Antibody mutations against a HicA-family toxin

Our target was a HicA-family addiction module toxin from the Parcubacteria group, possibly a single domain of it: MSPKQKLLNARELTSLAKQVGFVLSRQKGSHMIFYHATGTRLTIPDHGSKPLHPKIVKRILKDIDDATTP

Our starting binder was an antibody Fv, numbered sequentially along each chain: VH: QVHLVQSGSELKKPGASVKVSCKASGYLENIDALKWVRQAPGQGLEWMGWIIPDIGMLAYAQGFTGRFVFSLDTSVDTAFLEISSLKTEDTGIYYCATEEDDDDDDDDDEEEIKEVWGRGTLVTVSS VL: QSVLTQPPSASGTPGQSVNISCSGSSSNIKRHSVYWYQQLPGTAPKLLIYRDDQRPSGVPDRFSGSKSDTSASLAISGLRSEDEADYYCATTQKGRAHMLFGGGTKLTVL

Predicted structure:
């Protein structure tokens, strides 16, 4: 089975972010803004359960990974 | 666009205190984090820490966990750095910086990071 | 120990390209996002590059960032006299609430 491209929505990304220590700071319009104790800022567009654009998902996953790996 | 206006130069003696201000000329409620950076004369940049007012998170870099206090007063859109028991080694330029909030409800594009820096406050500590 | 090492100086002539290196480790550059700052004489730092290779609005595309393993590089093409400044790389350190800055590179344009 080929690797599948990840199609994640805001709820799933928020769950991942919170699991690794991001805290919701504020919501501005459709964007949720999170901070990690390392100082990393993360913005997740809140489109509910709709999958986010793959470029946005890739950026968010990189920012989560950036905050959490030694 | 937010502009950060920092207080004027300070000349102090060792043992005194100083309080540097960083006023947002714009919408401080749109600023979600503020960072402090020190630059000693002729030297590089040192990150001092940050404040996230909405969630009560404060962090001080190693070496800045004693005499340095960050605070924020949203009623006057101003952040403060207070340094107590000043030492000659505290001489330098103190910058405040923050990310400009440019969120857009229609925006499906990748988030851009913009930073806004104050012009710095020179603090001179000498006998 | 986390240290970001930059050459203390670099130079070029107008129209030339230069690279400014930033050497780190697996605990900083390899793992975390790299940022680049320009500091013109007597001014505050300005963000040039974030997330290794992204430019904020208003930064010309002749500034570019790259990263390979534990090293990062800022490339400046089409050098201009106004590019004469100090350049700093930066990254985060795991478990610390601050950004680690390199020592800076003074760029001279002759």
């Amino acid at each position: 089975m080929s690797p599948k491209q990840k199609l994640l929505n805001a709820r799933e990304l928020t769950s991942l972010a919170k699991q690794v220590g991001f805290v919701l700071s504020r919501q501005k319009g459709s964007h949720m803004i999170f901070y990690h104790a390392t100082g990393t800022r993360l913005t997740i567009p809140d489109h509910g359960s709709k999958p986010l654009h793959p470029k946005i998902v890739k950026r968010i996953l990189k920012d989560i990974d950036d905050a959490t790996t030694p | 666009q937010v502009h950060l206006v920092q207080s004027g130069s300070e000349l102090k003696k060792p043992g005194a205190s100083v309080k540097v201000s960083c006023k947002a000329s714009g919408y401080l409620e749109n600023i979600d984090a503020l960072k402090w950076v020190r630059q000693a004369p002729g030297q590089g940049l040192e990150w001092m820490g940050w404040i996230i007012p909405d969630i009560g998170m404060l962090a001080y870099a190693q070496g800045f966990t004693g005499r340095f206090v960050f605070s924020l007063d949203t009623s006057v859109d101003t952040a403060f750095l207070e340094i107590s028991s000043l030492k000659t080694e505290d001489t330098g330029i103190y910058y405040c910086a923050t990310e400009e909030d440019d969120d857009d409800d229609d925006d499906d594009d990748e988030e851009e990071i913009k930073e806004v820096w104050g012009r710095g406050t020179l603090v001179t500590v000498s006998s | 120990q986390s240290v970001l090492t930059q050459p203390p100086s670099a130079s070029g002539t107008p129209g030339q390209s230069v690279n400014i290196s930033c050497s780190g480790s697996s605990s900083n550059i390899k793992r975390h996002s790299v940022y680049w700052y320009q500091q013109l004489p007597g001014t505050a730092p300005k963000l040039l590059i974030y997330r290794d290779d992204q430019r904020p609005s208003g930064v010309p595309d002749r500034f570019s960032g790259s990263k390979s393993d534990t090293s990062a590089s800022l490339a400046i093409s089409g050098l201009r006299s106004e590019d004469e400044a100090d350049y700093y790389c930066a990254t985060t350190q795991k478990g610390r609430a601050h950004m680690l800055f390199g020592g800076g590179t003074k760029l001279t344009v002759l």

The site on the target took in strands bearing Val23, Arg26, Tyr35 and Arg41, a loop around Thr38, a helical stretch with Arg59, Asp63 and Asp66, and the tail ending at Pro70. Every structure here was computed, and every outcome came from a prediction model's scoring of the interface, with nothing measured. The starting design, our first lead, could not be placed on the target with confidence.

1. We began with light-chain R31N, in CDR-L1, which left predicted affinity about level. The new asparagine's backbone hydrogen-bonded to target Lys62, but that brought no advantage, and the starting design remained the current lead.

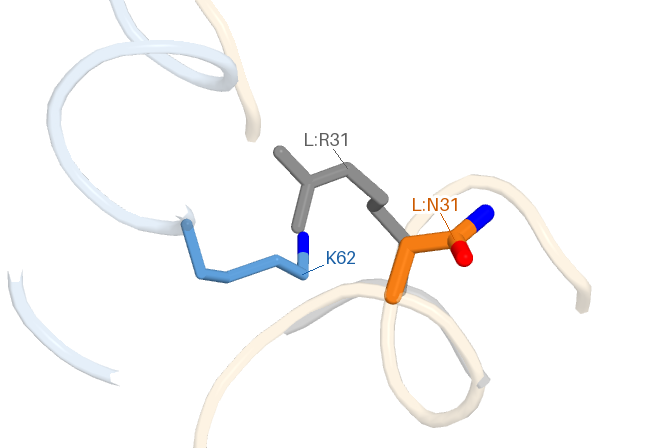
Light-chain R31N near target Lys62, with the old binder laid onto the new pose, the old side chain gray, the new one orange and the target blue. Dashes in these pictures mark polar contacts in a single prediction; a bond that most other predictions lack is treated as absent in the text.

2. Heavy-chain E111Y, in CDR-H3, roughly tied with the current lead in the prediction. An aromatic ring replaced an acid and lay against target Thr43 and Arg59. Those contacts did not translate into a gain, so the glutamate stayed.

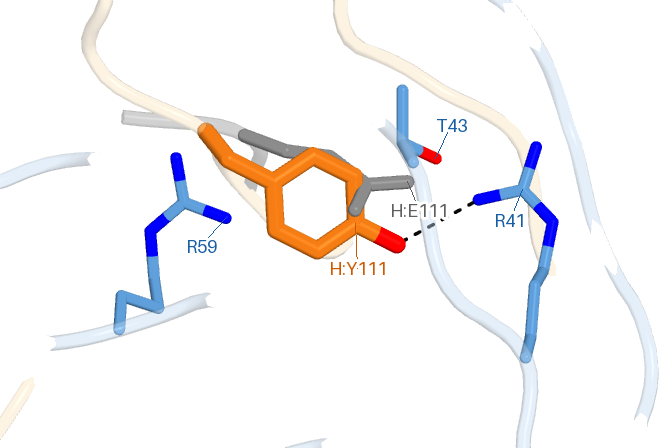
Heavy-chain E111Y with target Arg41, Thr43 and Arg59.

3. Next came heavy-chain D101R with light-chain G95E, and the score hardly moved. The CDR-H3 arginine touched target Arg41, bringing two positive charges together, while the CDR-L3 glutamate found no consistent partner. Neither was kept.

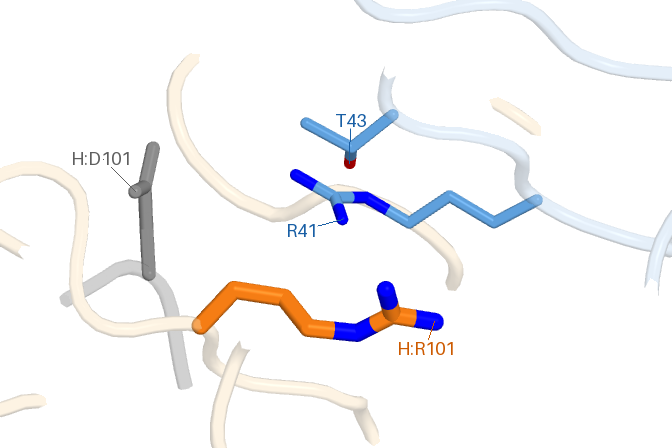
Heavy-chain D101R with target Arg41 and Thr43, the old binder superimposed on the new pose.

4. Light-chain R31I with light-chain R96E was also about even by the score. Two positive charges disappeared from CDR-L1 and CDR-L3, but the pose remained uncertain, leaving no contacts to interpret. We still had our original lead.

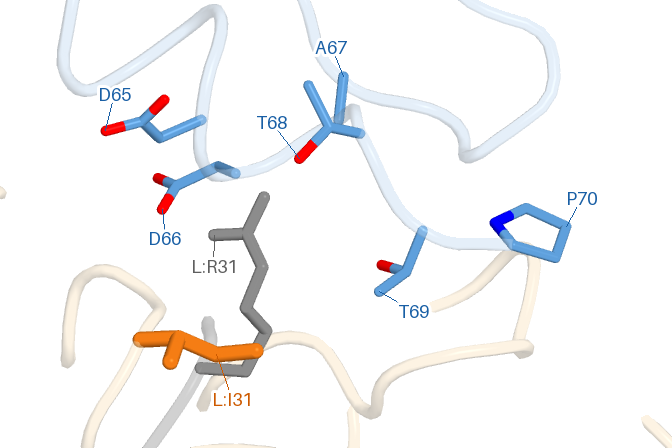
Light-chain R31I beside target Asp65 through Pro70.

5. With heavy-chain I55L and light-chain T92R, predicted affinity rose sharply. The model now placed the CDR-H2 leucine against target Val23, Ser25 and Tyr35, a largely nonpolar strand surface suited to a branched hydrocarbon. In CDR-L3, the arginine rested on target Thr38 and hydrogen-bonded to its backbone and to target Thr40. Two anchors may have settled the pose, though we could not divide the credit. This mutant became the current lead.

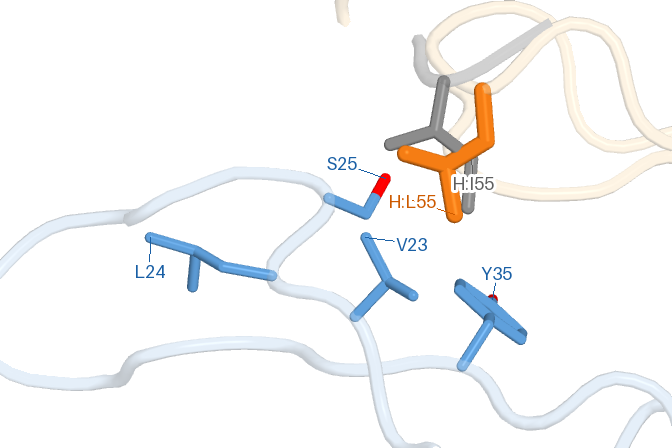
Heavy-chain I55L with target Val23, Leu24, Ser25 and Tyr35.

6. Light-chain S33Y, in CDR-L1, came out ahead in the prediction. The serine had made no lasting contact. The tyrosine lay along target Lys62, Asp63 and Asp66, hydrogen-bonding to Asp63 and, through its backbone, to Asp66. A broad ring with a polar tip plausibly suited this charged helix, covering surface while still offering a hydrogen bond. Light-chain Lys94 lost its packing on target Pro70, but the mutant took over as the current lead.

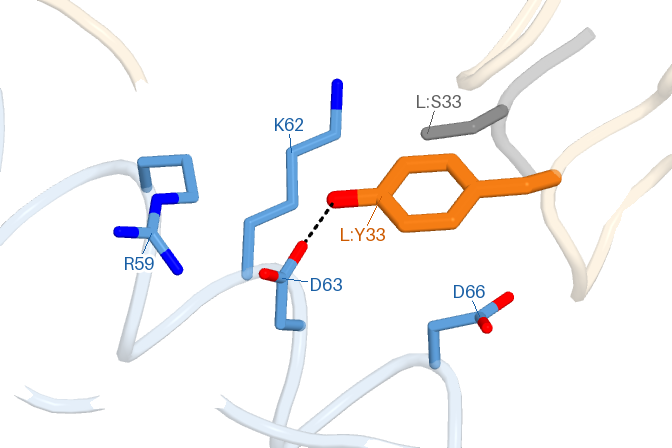
Light-chain S33Y with target Arg59, Lys62, Asp63 and Asp66.

7. Predicted affinity fell with light-chain R31T and R51Q. Light-chain Arg31 had formed a salt bridge with target Asp65 and hydrogen bonds to Asp65 and Thr68; threonine merely rested on target Thr69. In CDR-L2, Arg51 had paired with target Asp63 despite the nearby positive charge of target Arg59, whereas glutamine only grazed Asp63. Losing two salt bridges to the acidic helix was a likely cause, and we retained both arginines.

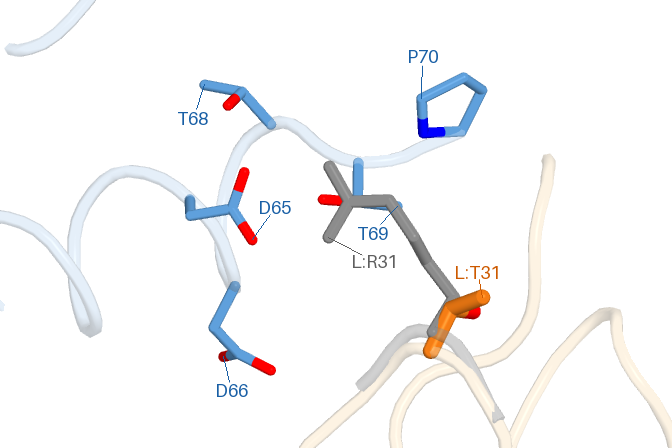
Light-chain R31T with target Asp65, Asp66, Thr68, Thr69 and Pro70.

8. The mutant carrying light-chain R51Y and R92H finished far behind in the prediction. Tyrosine gave up the salt bridge to target Asp63 and scarcely reached target Arg41. Histidine, shorter than arginine, lost the hydrogen bonds to target Thr38 and Thr40 and only brushed Gly39. Heavy-chain Asp32 also let go of target Tyr35. New heavy-chain salt bridges to target Arg26 and Lys28 apparently could not compensate, and the current lead stood.

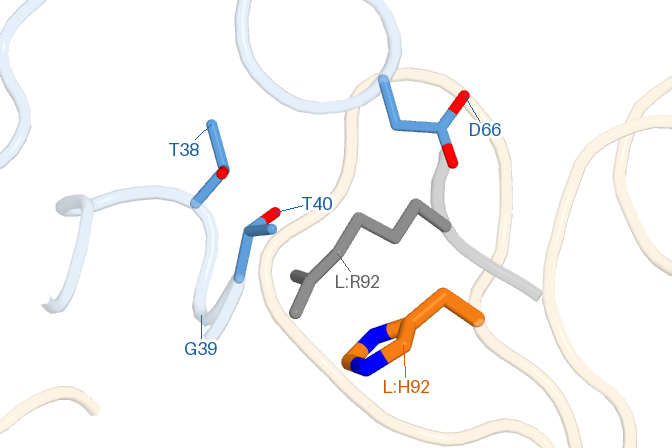
Light-chain R92H with target Thr38, Gly39, Thr40 and Asp66.

9. Heavy-chain I31V with heavy-chain D108A was inferior by the score. In CDR-H1, valine preserved the backbone hydrogen bond to target Arg26. In CDR-H3, the aspartate had leaned on target His53, while the alanine made a backbone hydrogen bond to target His31. These contacts did not clearly explain the decline. Both mutations were dropped.

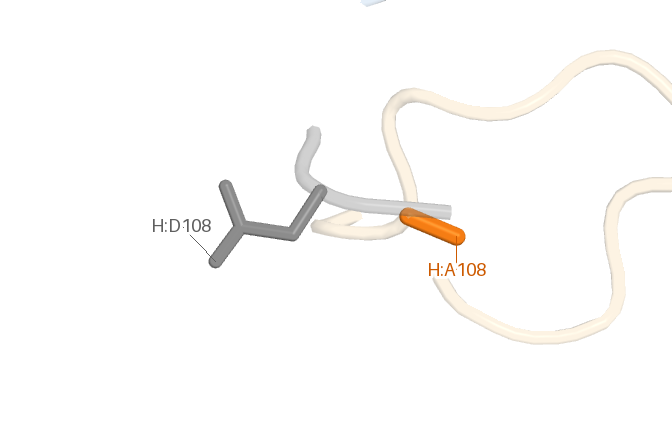
Heavy-chain D108A, with the old binder laid onto the new pose and no target residue close enough to draw.

10. Light-chain Y33P lowered predicted affinity. Proline still touched target Asp66, but the packing on target Lys62 and Asp63 vanished, along with both hydrogen bonds. Proline has neither a hydroxyl nor a backbone NH to donate. With serine also behind tyrosine, we inferred that this position rewarded reach and hydrogen bonding, and the tyrosine stayed.

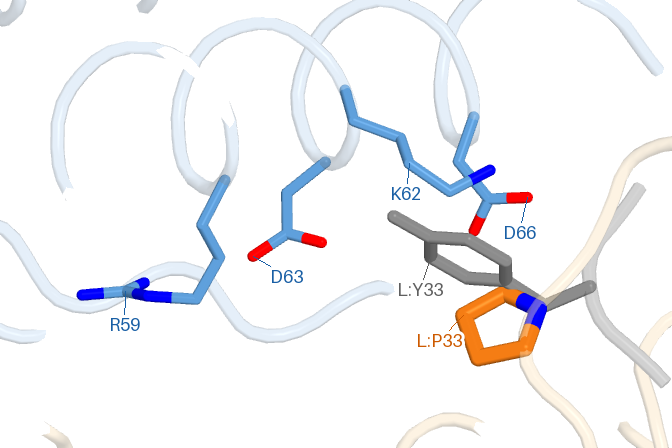
Light-chain Y33P with target Arg59, Lys62, Asp63 and Asp66.

11. Heavy-chain L28F, in CDR-H1, made no real difference to the score. Neither leucine nor phenylalanine held a contact with the target, so the extra bulk seemingly had nothing to cover. Neighboring heavy-chain Glu29 gained a salt bridge to target Lys28, but the current lead was unchanged.

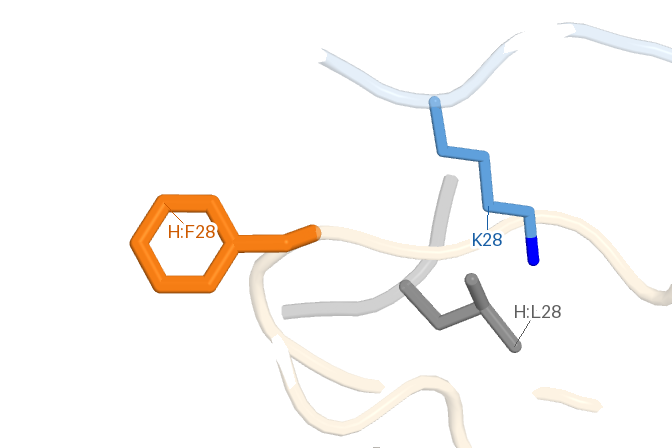
Heavy-chain L28F with target Lys28.

12. Heavy-chain I31L with light-chain K94R sent predicted affinity steeply down. The leucine lost the isoleucine's backbone hydrogen bond to target Arg26. The CDR-L3 arginine actually made more contact than the lysine had, packing on target Thr69 and Pro70 and bonding to the latter's backbone. Meanwhile, heavy-chain Asp32 lost its hold on target Tyr35 as its neighbors formed new backbone bonds. A shifted CDR-H1 may have been the cost, although neither mutation was tested alone. We kept neither.

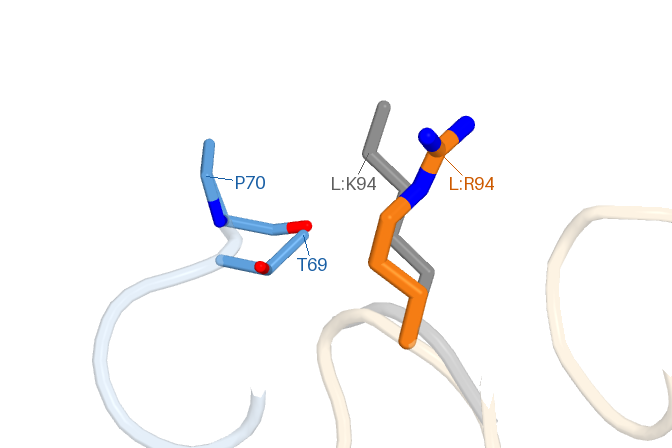
Light-chain K94R with target Thr69 and Pro70, the old binder superimposed on the new pose.

13. For heavy-chain D104H, in CDR-H3, the prediction was essentially flat. Aspartate had skimmed target His31, and histidine skimmed target Ser30 and His31. The position looked peripheral, and the current lead remained.

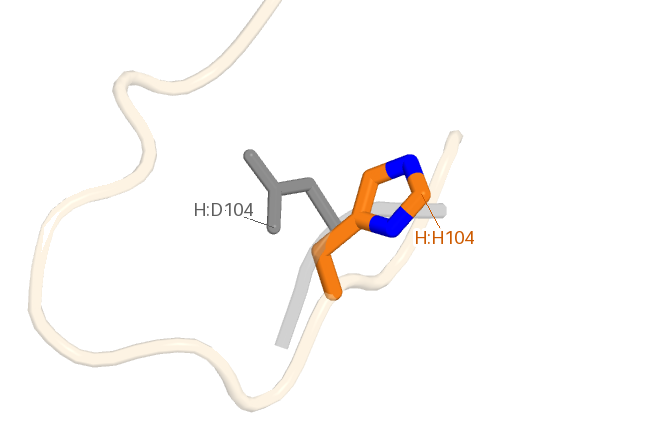
Heavy-chain D104H, with no target residue near enough to be shown.

14. Heavy-chain I52W and D54L, both in CDR-H2, proved far inferior by the score. Tryptophan extended the isoleucine's contact with target Tyr35 to Ala37 and Gly39, while leucine replaced a salt bridge to target Arg26 with simple packing. However, heavy-chain Trp50 lost target Ala37, heavy-chain Asp32 lost its bond to target Tyr35, and heavy-chain Ile31 lost its bond to target Arg26. The bulky ring may have displaced its neighbors. The pair was discarded.

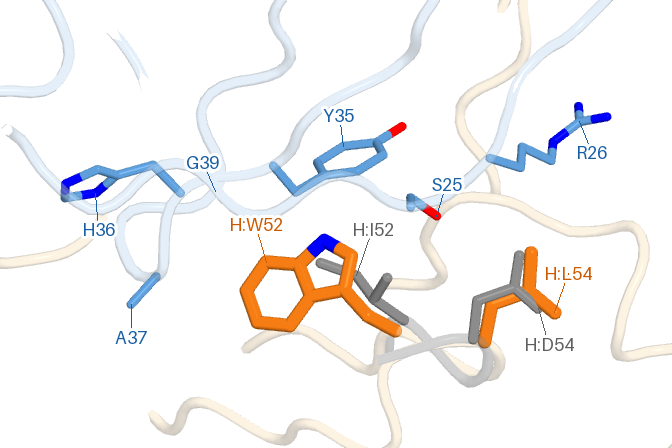
Heavy-chain I52W and D54L with target Ser25, Arg26, Tyr35, His36, Ala37 and Gly39.

15. Heavy-chain D54R with heavy-chain E110P came out ahead in the prediction. The arginine gave up the salt bridge to target Arg26 and settled against Ser25, while heavy-chain Asp32 and Asp101 both took up pairing with Arg26. That original bridge therefore seemed replaceable. In CDR-H3, the glutamate had only grazed target Lys55 and Ile56; proline packed against both and against Arg59, perhaps also stiffening the loop. Salt bridges from heavy-chain Glu99 to target Arg41 and heavy-chain Glu111 to target Arg59 were lost. The mutations went forward together as the current lead, their separate contributions unknown.

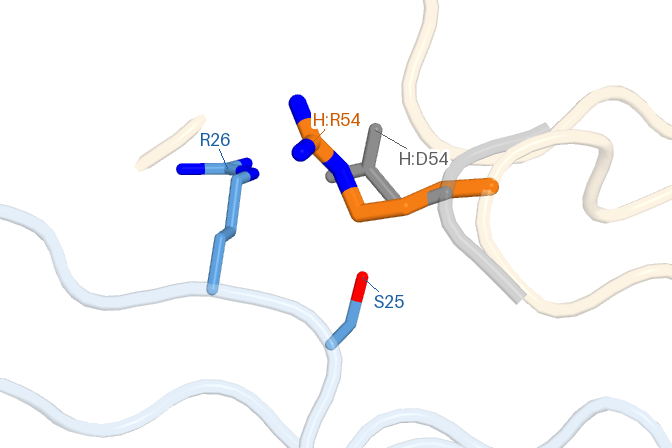
Heavy-chain D54R with target Ser25 and Arg26.

16. Light-chain R92I with light-chain G95T produced a large fall in predicted affinity. Isoleucine, unable to reproduce arginine's hydrogen bonds to target Thr38 and Thr40, made no stable contact. The glycine had formed a backbone-to-backbone hydrogen bond with target Thr69, whereas threonine packed on target Thr38 instead. Heavy-chain Asp32 again lost its bond to target Tyr35. Both CDR-L3 attachments had probably been useful, and we retained them.

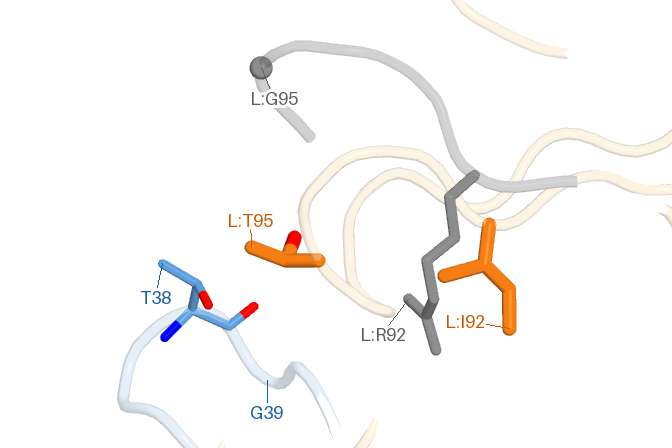
Light-chain R92I and G95T with target Thr38 and Gly39, the old binder laid onto the new pose.

The best design overall was mutant 15, carrying heavy-chain D54R, I55L and E110P and light-chain S33Y and T92R. It came out far ahead of the start in the prediction, with a confidently modelled interface: VH: QVHLVQSGSELKKPGASVKVSCKASGYLENIDALKWVRQAPGQGLEWMGWIIPRLGMLAYAQGFTGRFVFSLDTSVDTAFLEISSLKTEDTGIYYCATEEDDDDDDDDDPEEIKEVWGRGTLVTVSS VL: QSVLTQPPSASGTPGQSVNISCSGSSSNIKRHYVYWYQQLPGTAPKLLIYRDDQRPSGVPDRFSGSKSDTSASLAISGLRSEDEADYYCATRQKGRAHMLFGGGTKLTVL

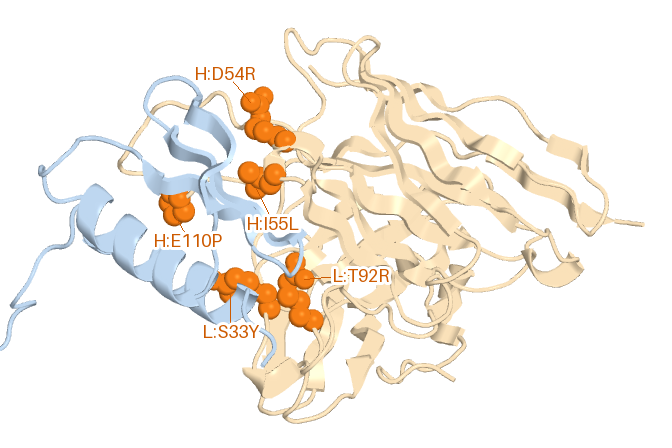
The final complex, with the target pale blue, the binder pale orange and side chains differing from the start as orange spheres.

So what did this target want? On its strands, the predictions favored moderately sized hydrophobic side chains, heavy-chain Ile52 and Leu55, around target Tyr35, with acids at heavy-chain 32 and 101 facing target Arg26 and Arg41. At the Thr38 loop, they favored a long hydrogen-bond donor, light-chain Arg92. Along the helix, they favored light-chain Tyr33, the best-isolated gain, together with light-chain Arg31 and Arg51 against the target's aspartates. Heavy-chain Pro110 on the same helix was favored in combination with heavy-chain Arg54.

The predictions argued against shrinking light-chain Tyr33 and, on the evidence of paired mutations only, against replacing those light-chain arginines or Gly95, enlarging heavy-chain Ile52, or altering heavy-chain Ile31. Every large fall coincided with losing the hydrogen bond from heavy-chain Asp32 to target Tyr35, so new contacts made at its expense were a poor trade in the model.